# A nanobody against an arginine transporter from Rhodobacterales

The target was a protein from Rhodobacterales annotated as an arginine transporter, and the sequence used may be just one domain of it. The site was largely helical, with aliphatic and aromatic side chains alongside polar ones and an aspartate in a loop.

Target sequence: MRFPLIAATAALILTTAVAAEAGPVSRACLASDSKARSYALCRCLQQVANQTLDRSDQRLAAKIFRKPQMAQDIKMSDSRSHEVFWTKYKSFGATASRSCS

Starting binder, a 118-residue nanobody: QVQLQESGGGLVQPGGSLRLSCAASGFTFSDFWMSWVRQAPGEGREWVSSISWSGGRTYYADSVKGRFTIARDNVKNTLYLLMDSLKSDDTAVYYCARGLLPGVDTSWGQGTQVTVSS

In silico complex, binder last:
Amino acid sequence: MRFPLIAATAALILTTAVAAEAGPVSRACLASDSKARSYALCRCLQQVANQTLDRSDQRLAAKIFRKPQMAQDIKMSDSRSHEVFWTKYKSFGATASRSCS
Amino acid sequence: QVQLQESGGGLVQPGGSLRLSCAASGFTFSDFWMSWVRQAPGEGREWVSSISWSGGRTYYADSVKGRFTIARDNVKNTLYLLMDSLKSDDTAVYYCARGLLPGVDTSWGQGTQVTVSS
């Protein structure tokens, strides 16, 4: 009776944890340096990315975590698509700084 | 209050070396990616190097790879940039930067001038 209720509570906690979804930004963030704070930070970055970036932009942001030179190359690019992305990427960074730090 | 204070800049000849330091306070230093960015006269800010929270991963712009070394001391709350084989194109104000994303920094110091001239 008490043990089944504790098990049901533990199952609800596990269900809540499963509802937290991984994405390309959180995966790339965790791959860069995994600590206990890193998991909370990387989850928060993914949540902000879901609000500020579409899925193709999120994949590009994930590549930037693996190769930060890409951010510099995109920032300096004359390409219209890079200029559009860079504006969104900066907005993502500003929002993340307010929300996740 | 977040504070970043750069030091170690100066005038050097081409081929010379410098070590930059950045003293950090007012935040948990080990929780942030740290970066060096630089700004030459009349230019925008250019990313130079980044280091992950623990120092386990380091990243370099193509223009400095093999010549510069980033390091951090999470006990002393200090970021370093060791610059070797300096060129005239390395002349800039160098800023210590704190951020959550590569290329998007949230806090900067006042900078330290590096001048490479014969």
């Amino acid at each position: 009776m008490r043990f089944p209720l504790i098990a049901a509570t533990a199952a609800l906690i596990l269900t809540t944890a499963v509802a937290a979804e991984a994405g390309p930004v959180s995966r790339a963030c965790l791959a860069s340096d995994s600590k206990a704070r890193s998991y909370a930070l990387c989850r928060c970055l993914q949540q902000v990315a879901n609000q500020t970036l579409d899925r193709s932009d999120q994949r590009l942001a994930a590549k930037i975590f693996r190769k930060p030179q890409m951010a510099q190359d995109i920032k300096m690019s004359d390409s219209r698509s890079h200029e559009v992305f860079w504006t969104k990427y900066k907005s993502f960074g500003a929002t993340a700084s307010r929300s996740c730090s | 209050q977040v504070q970043l204070q750069e030091s170690g800049g100066g005038l050097v000849q081409p081929g010379g070396s410098l070590r930059l330091s950045c003293a950090a306070s007012g935040f948990t230093f080990s929780d942030f990616w740290m970066s060096w960015v630089r700004q030459a006269p009349g230019e925008g800010r250019e990313w130079v190097s980044s280091i992950s929270w623990s120092g386990g991963r380091t990243y370099y712009a193509d223009s400095v790879k093999g010549r510069f070394t980033i390091a951090r001391d999470n006990v002393k709350n200090t970021l370093y940039l060791l610059m070797d084989s300096l060129k005239s194109d390395d002349t800039a104000v160098y800023y210590c930067a704190r951020g959550l994303l590569p290329g998007v920094d949230t806090s900067w110091g006042q900078g330290t001038q590096v001048t490479v001239s014969s």

All structures and outcomes here were computed, not measured in an experiment. Residues are numbered sequentially along each chain, not by an antibody scheme. Each round made one replacement in the best design so far, within the nanobody's binding loops, CDR1, CDR2 and CDR3.

## The CDR3 proline and the edge of CDR2

Round 1 tried P102L in CDR3. The binder's Pro102 rested against target Ile64, Phe65 and Pro68, and its backbone formed a hydrogen bond to target Tyr89. The variant was predicted to bind far worse, and proline stayed. No reliable placement on the target emerged, so the new contacts could not be read. Proline's ring restricts the backbone, and it may have held the loop in a shape that leucine could not maintain.

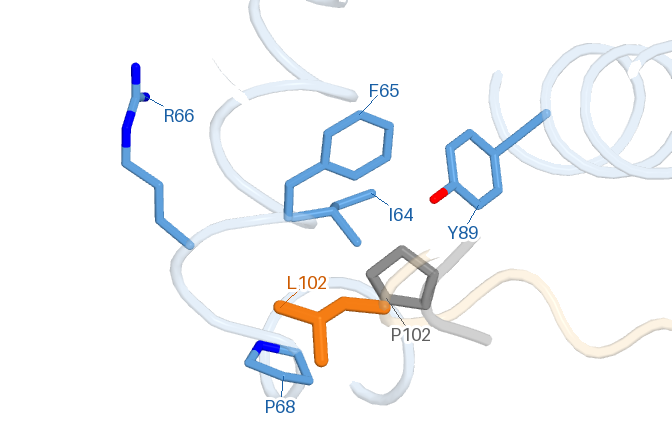
P102L is shown with the old side chain in gray, the new one in orange, and target Ile64, Phe65, Arg66, Pro68 and Tyr89 in blue. In every panel, a dashed line is a polar contact in that particular model; a bond that most other predictions lack is treated as absent in the text.

Round 2 made R57K in CDR2, where Arg57 touched target Ser32 and hydrogen-bonded to the backbone of target Ala31. In the model, the variant bound about as well, and it was not kept. Lysine retained the Ser32 contact without the hydrogen bond, while the binder's framework residue Trp47 gained packing against target Gln72. The bond to Ala31 probably contributed little, as is common where water can take a partner's place.

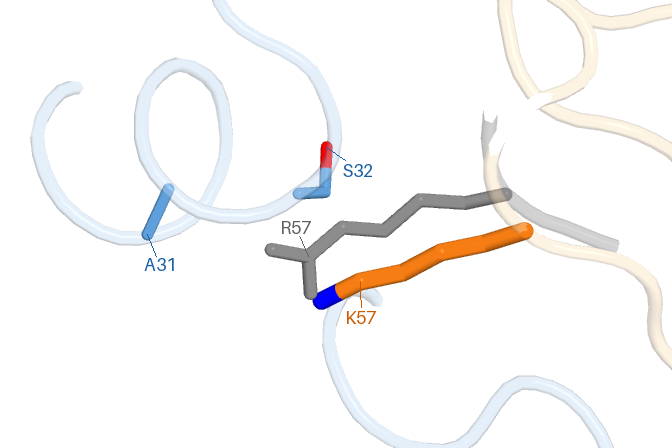
R57K is shown beside target Ala31 and Ser32.

Round 3 introduced G55D at a CDR2 glycine that only grazed target Asp33. On this prediction, binding was essentially no different, and glycine remained. The new aspartate put its negative charge near that of Asp33. Like charges repel, but water may have screened this pair enough to limit the cost.

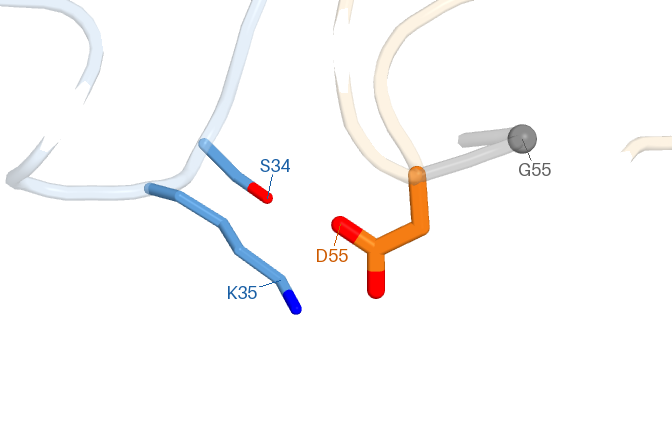
G55D is shown with target Ser34 and Lys35.

Round 4 tried R57S, again replacing the arginine that reached target Ala31 and Ser32. This variant was computed to bind about as tightly as the best design so far and was set aside. Serine hydrogen-bonded to the backbone of target Ser32, and binder Trp47 again settled against target Gln72. Together with the lysine result, this suggested that position 57 needed neither length nor positive charge.

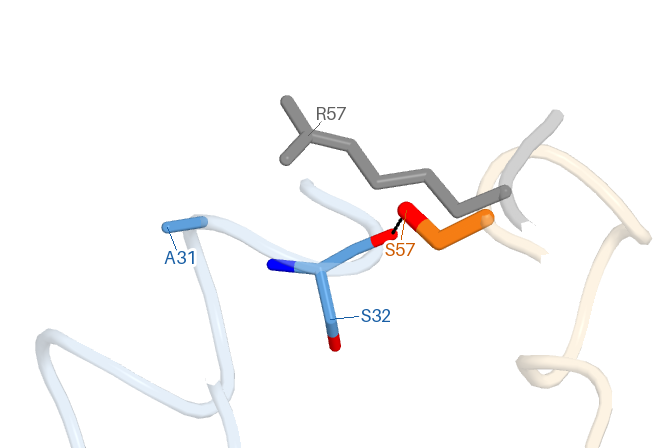
R57S is shown next to target Ala31 and Ser32.

## The hydrophobic helical face and its borders

Round 5 made L101V in CDR3. Leu101 lay against target Leu45, Phe65, Tyr89, Phe92 and Gly93, a largely hydrophobic patch. With valine introduced, the prediction was tighter binding, and the replacement was carried forward. Val101 touched Leu45, Phe65 and Phe92, while its binder neighbour Leu100 exchanged a contact with target Leu41 for one with target Cys100. Valine is shorter than leucine and branches closer to the backbone, so it may have let the loop sit more comfortably. Touching more residues does not necessarily mean fitting better.

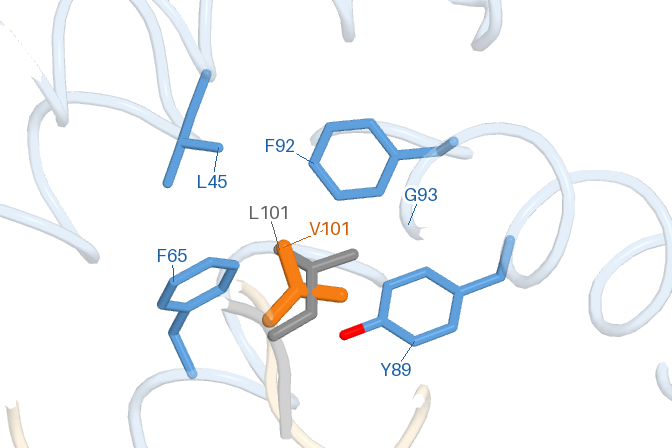
L101V is shown among target Leu45, Phe65, Tyr89, Phe92 and Gly93.

Round 6 changed that neighbour with L100M. The binder's Leu100 contacted Ala96, Ser97, Cys100 and Ser101 at the target's C-terminal end. The change seemed to help predicted binding, and it joined Val101 in the best design so far. Methionine kept those contacts and also reached target Leu41 and Leu45. Its longer, flexible, unbranched side chain probably bridged the nonpolar surfaces of neighbouring helices more easily.

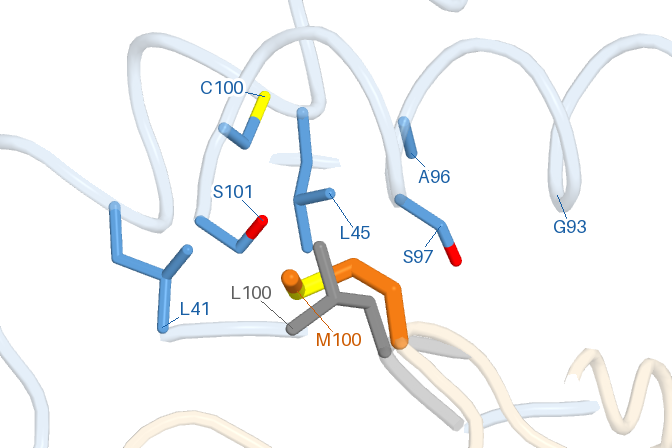
L100M is shown with target Leu41, Leu45, Ala96, Ser97, Cys100 and Ser101.

Round 7 tried G55P at the CDR2 glycine lying at the fringe of target Asp33. The variant was expected to bind about equally, and it was not adopted. Proline made no consistent contact with the target. Glycine, aspartate and proline differ greatly, so their similar results suggested that the interface asked little of this position.

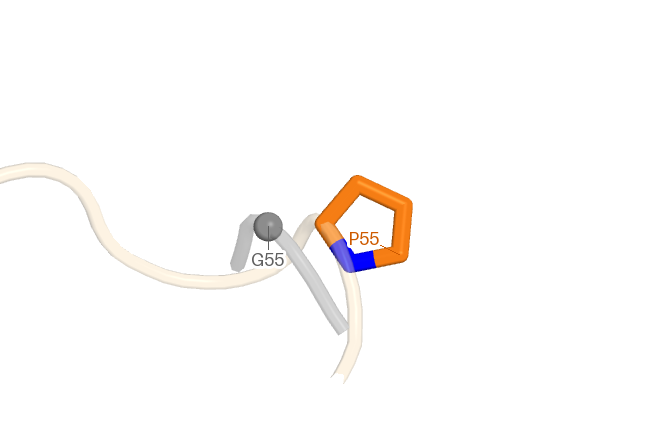
G55P is shown with no target residue near enough to be drawn.

Round 8 made V101M. In the current design, binder Val101 sat against target Phe65, Tyr89, Phe92 and Gly93. The modelled variant bound far worse, so valine was retained. Methionine touched the same residues and binder Trp33 gained target Phe65, but binder Met100 lost target Leu45. These shifts alone hardly explained so large a drop. One possibility was that a longer side chain crowded the patch and displaced its neighbour, which would also fit valine's advantage over leucine.

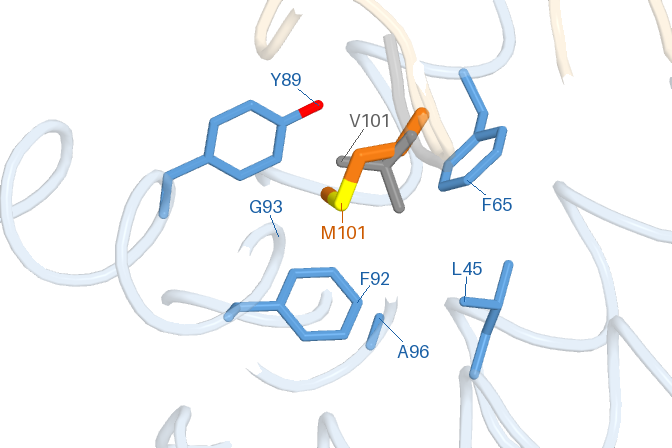
V101M is shown amid target Leu45, Phe65, Tyr89, Phe92, Gly93 and Ala96.

Round 9 introduced W53K in CDR2. Trp53 covered target Cys29, Asp33, Leu41 and Leu45, with a backbone hydrogen bond to Asp33. By this prediction the replacement weakened binding, and it was dropped. Lysine preserved the hydrogen bond and the Leu41 contact but lost the remaining packing. A thin, charged chain was probably a poor substitute for a broad ring, even with an acidic target residue nearby.

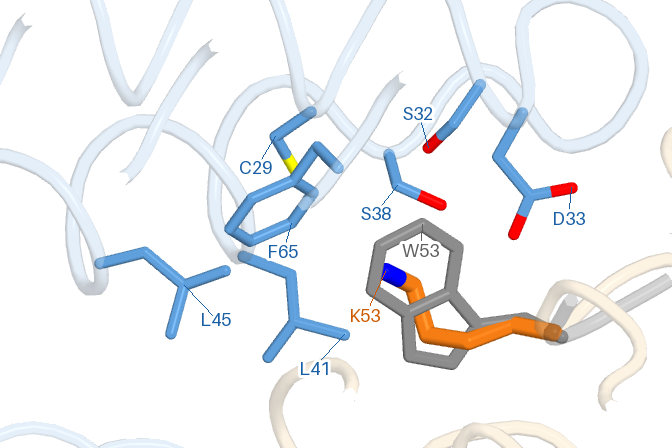
W53K is shown with target Cys29, Asp33, Leu41, Leu45 and Phe65.

Round 10 tried M100E. The binder's Met100 stretched from target Leu41 and Leu45 to Ala96, Ser97, Cys100 and Ser101. The variant was computed to bind far less tightly than the best design so far, and methionine stayed. Glutamate held on to only Ala96 and Ser97. Although similar to methionine in length, it ends in a charge that is costly to remove from water, which likely kept it away from the leucines.

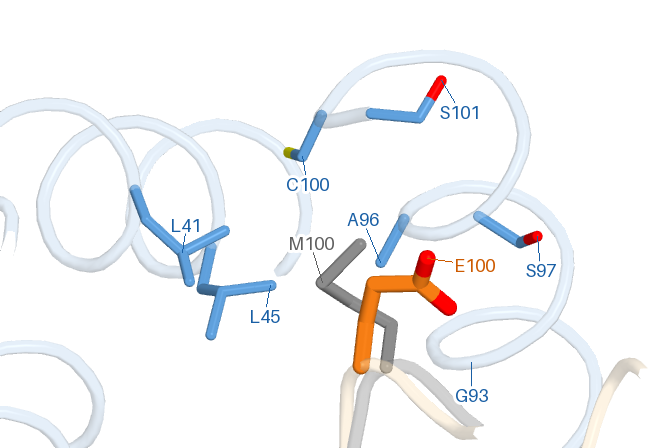
M100E is shown near target Leu41, Leu45, Ala96, Ser97, Cys100 and Ser101.

Round 11 made V104E farther along CDR3, where Val104 leaned on target Tyr89, Lys90 and Gly93. Introducing glutamate gave looser predicted binding, so valine was kept. Glu104 touched the same residues, with no salt bridge to Lys90. Elsewhere, binder Gly103 gained a backbone hydrogen bond to target Lys75, and binder Asp62 lost one to target Gln69. The contacts gave no clear explanation, though partly burying an unpaired charge could have been responsible.

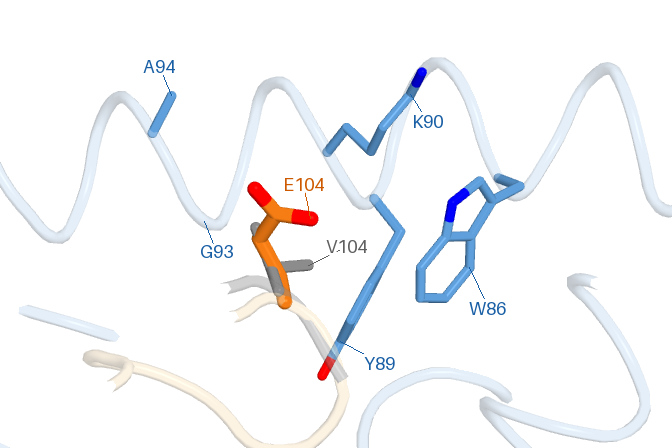
V104E is shown beside target Trp86, Tyr89, Lys90, Gly93 and Ala94.

## Around target Pro68, Asp33 and Leu41

Round 12 tried Y59A in CDR2, where Tyr59 lay against target Pro68. The change appeared to improve modelled binding, and Ala59 was carried forward with Met100 and Val101. Alanine still touched Pro68, but other binder residues rearranged. Trp53 gained target Arg37 and Phe65 while leaving Leu41, and Gly56 formed a backbone hydrogen bond to target Asp33. Binder Trp47 lost target Pro68, and binder Arg57 lost its bond to target Ala31. Removing the bulky ring may have allowed CDR2 to settle differently, with the benefit arising away from the replacement itself.

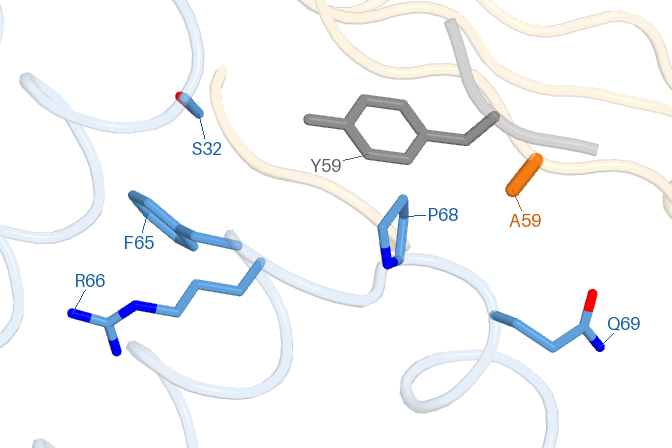
Y59A is shown with target Ser32, Phe65, Arg66, Pro68 and Gln69.

Round 13 made S54R in CDR2. Ser54 hydrogen-bonded to target Asp33 through both its backbone and its side chain. The variant was predicted to bind about equally, and serine remained. Arginine kept the backbone bond and lay against target Asp33 and Lys35 without forming a salt bridge, while binder Trp53 lost target Arg37. The added packing may have roughly offset the missing hydroxyl bond.

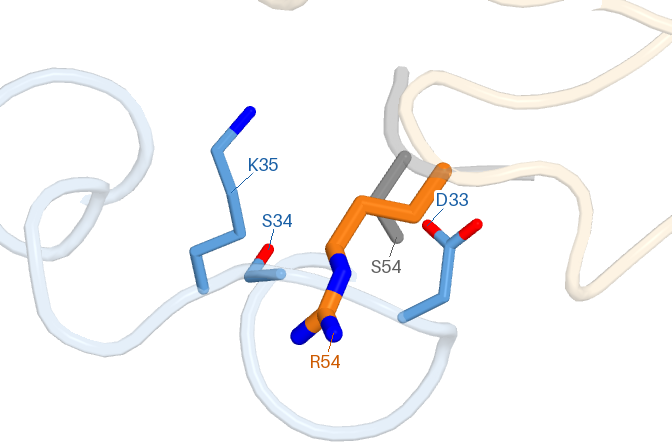
S54R is shown alongside target Asp33, Ser34 and Lys35.

Round 14 introduced S52H at another CDR2 serine that hydrogen-bonded to target Asp33. In the calculation, the variant bound about as well, and it was not retained. Histidine only brushed target Cys29, Ser32 and Asp33. Binder Trp53 moved from target Arg37 and Phe65 to Leu41 and Cys42, adding a hydrogen bond to target Ser38, while binder Ser54 lost its backbone bond to Asp33. The loop apparently had another arrangement of similar quality available.

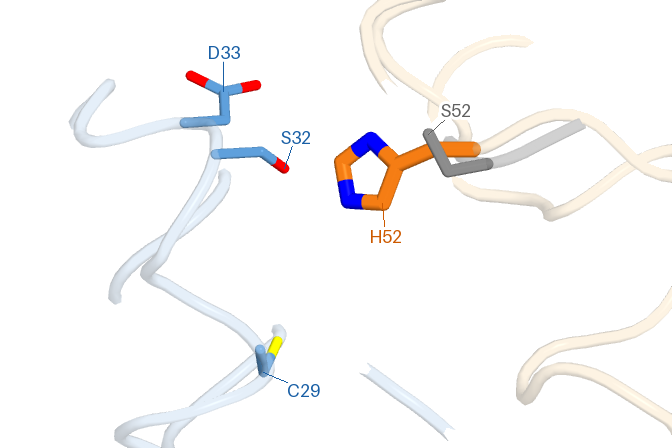
S52H is shown near target Cys29, Ser32 and Asp33.

Round 15 tried M100I in CDR3, where methionine still linked target Leu41 and Leu45 with the target's C-terminal end. On this prediction, the replacement made little difference to binding, and Met100 stayed. Isoleucine kept all those contacts except Leu45, which binder Val101 picked up. Binder Trp53 gained target Leu41, and binder Gly56 lost its bond to target Asp33. Across the variants at position 100, a nonpolar side chain that reached Leu41 seemed to matter more than methionine's particular shape.

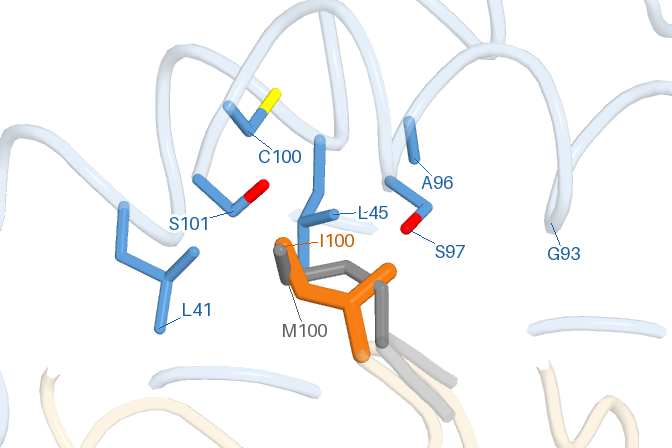
M100I is shown among target Leu41, Leu45, Ala96, Ser97, Cys100 and Ser101.

## The tryptophans of CDR1 and CDR2

Round 16 made W33L in CDR1, where the binder's Trp33 rested on target Pro68. This variant was computed to bind less tightly than the best design so far and was discarded. Leucine found no stable target contact. Binder Trp47 took up Pro68, binder Trp53 traded target Arg37 and Phe65 for Leu41, and binder Ser54 touched target Lys35. The bond from binder Gly56 to target Asp33 also disappeared. Aromatic faces pair well with proline rings, and leucine probably lacked the reach and flat surface to do the same.

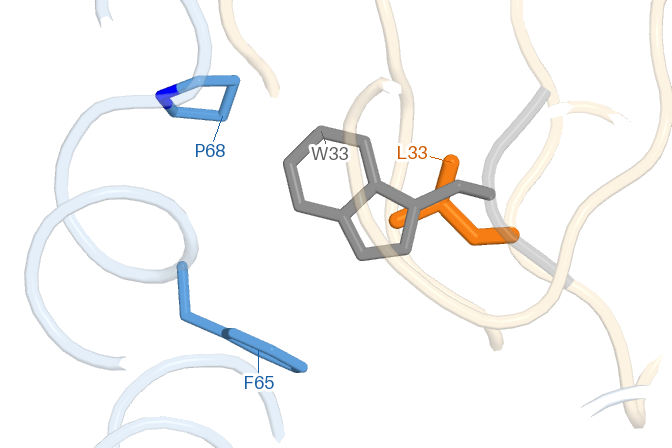
W33L is shown with target Phe65 and Pro68.

Round 17 tried W53E. The binder's Trp53 now contacted target Cys29, Asp33, Arg37 and Phe65, still with its backbone bond to Asp33. With glutamate in place, the model showed looser binding, and the replacement was not kept. Glu53 touched target Ser34 and formed a salt bridge with Arg37, to which binder Met100 also gained a backbone hydrogen bond. However, the ring's packing was gone, binder Ser54 lost its backbone bond to Asp33, and binder Arg57 left target Ser32. The new charge pair apparently could not repay those losses.

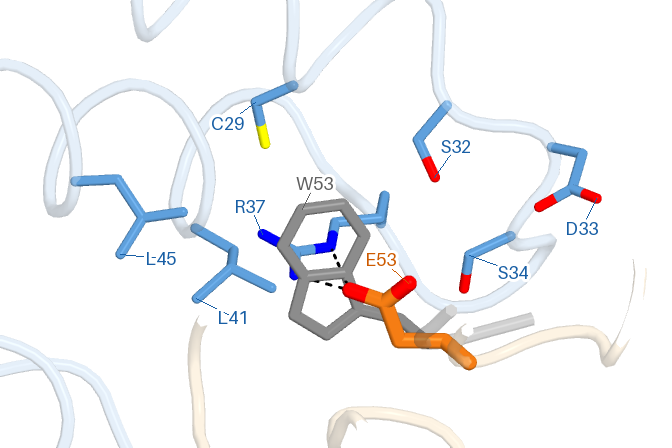
W53E is shown beside target Cys29, Ser32, Asp33, Ser34 and Arg37.

Round 18 made W53Y, replacing the same tryptophan against target Cys29, Asp33, Arg37 and Phe65. The change seemed to strengthen predicted binding, and it was adopted. Tyrosine lay against Cys29, Asp33, Leu41 and Phe65, without the backbone bond to Asp33. Binder Val101 gained target Leu45 and Gly93, while binder Phe32 lost target Ser101. The smaller ring probably preserved the packing that lysine and glutamate had given up, while letting CDR3 fit more closely.

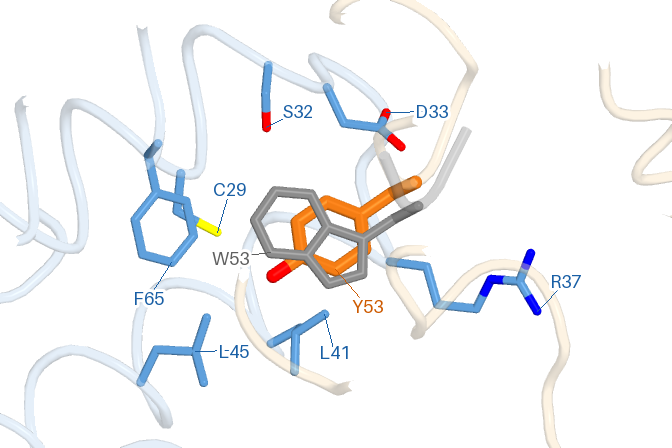
W53Y is shown with target Cys29, Asp33, Arg37, Leu41 and Phe65.

## The interface as a whole

The best design overall combined W53Y, Y59A, L100M and L101V. It was predicted to bind far better than the starting nanobody, and its interface was modelled with confidence.

Final sequence: QVQLQESGGGLVQPGGSLRLSCAASGFTFSDFWMSWVRQAPGEGREWVSSISYSGGRTAYADSVKGRFTIARDNVKNTLYLLMDSLKSDDTAVYYCARGMVPGVDTSWGQGTQVTVSS

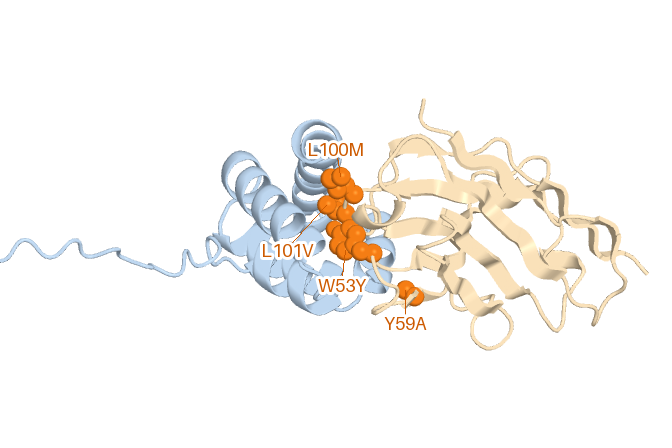
The whole final complex is shown with the target in pale blue, the binder in pale orange, and the side chains that differ from the start as orange spheres.

The predictions favored a closely fitted, nonpolar CDR3 against the target's helices. Binder position 100 did best with methionine or isoleucine, reaching from target Leu41 to the C-terminal end. Position 101 favored compact valine against target Phe65, Tyr89 and Phe92. Proline at 102 and valine at 104 were both worth keeping, although each was compared with only one alternative.

In the other loops, the predictions favored an aromatic ring at 53, tyrosine above tryptophan, against target Cys29, Asp33, Leu41 and Phe65. Beside target Pro68, they preferred tryptophan to leucine at binder position 33 and small alanine to tyrosine at 59. Positions 52, 54, 55 and 57 tolerated the replacements tried, even when hydrogen bonds were lost.

The choices to avoid, on these predictions, were a charge of either sign at 53, glutamate at 100 or 104, a long side chain at 101, and leucine in place of the rings at 33 or 102. Overall, the modelled target favored nonpolar and aromatic side chains of well-matched size over added bulk or charge.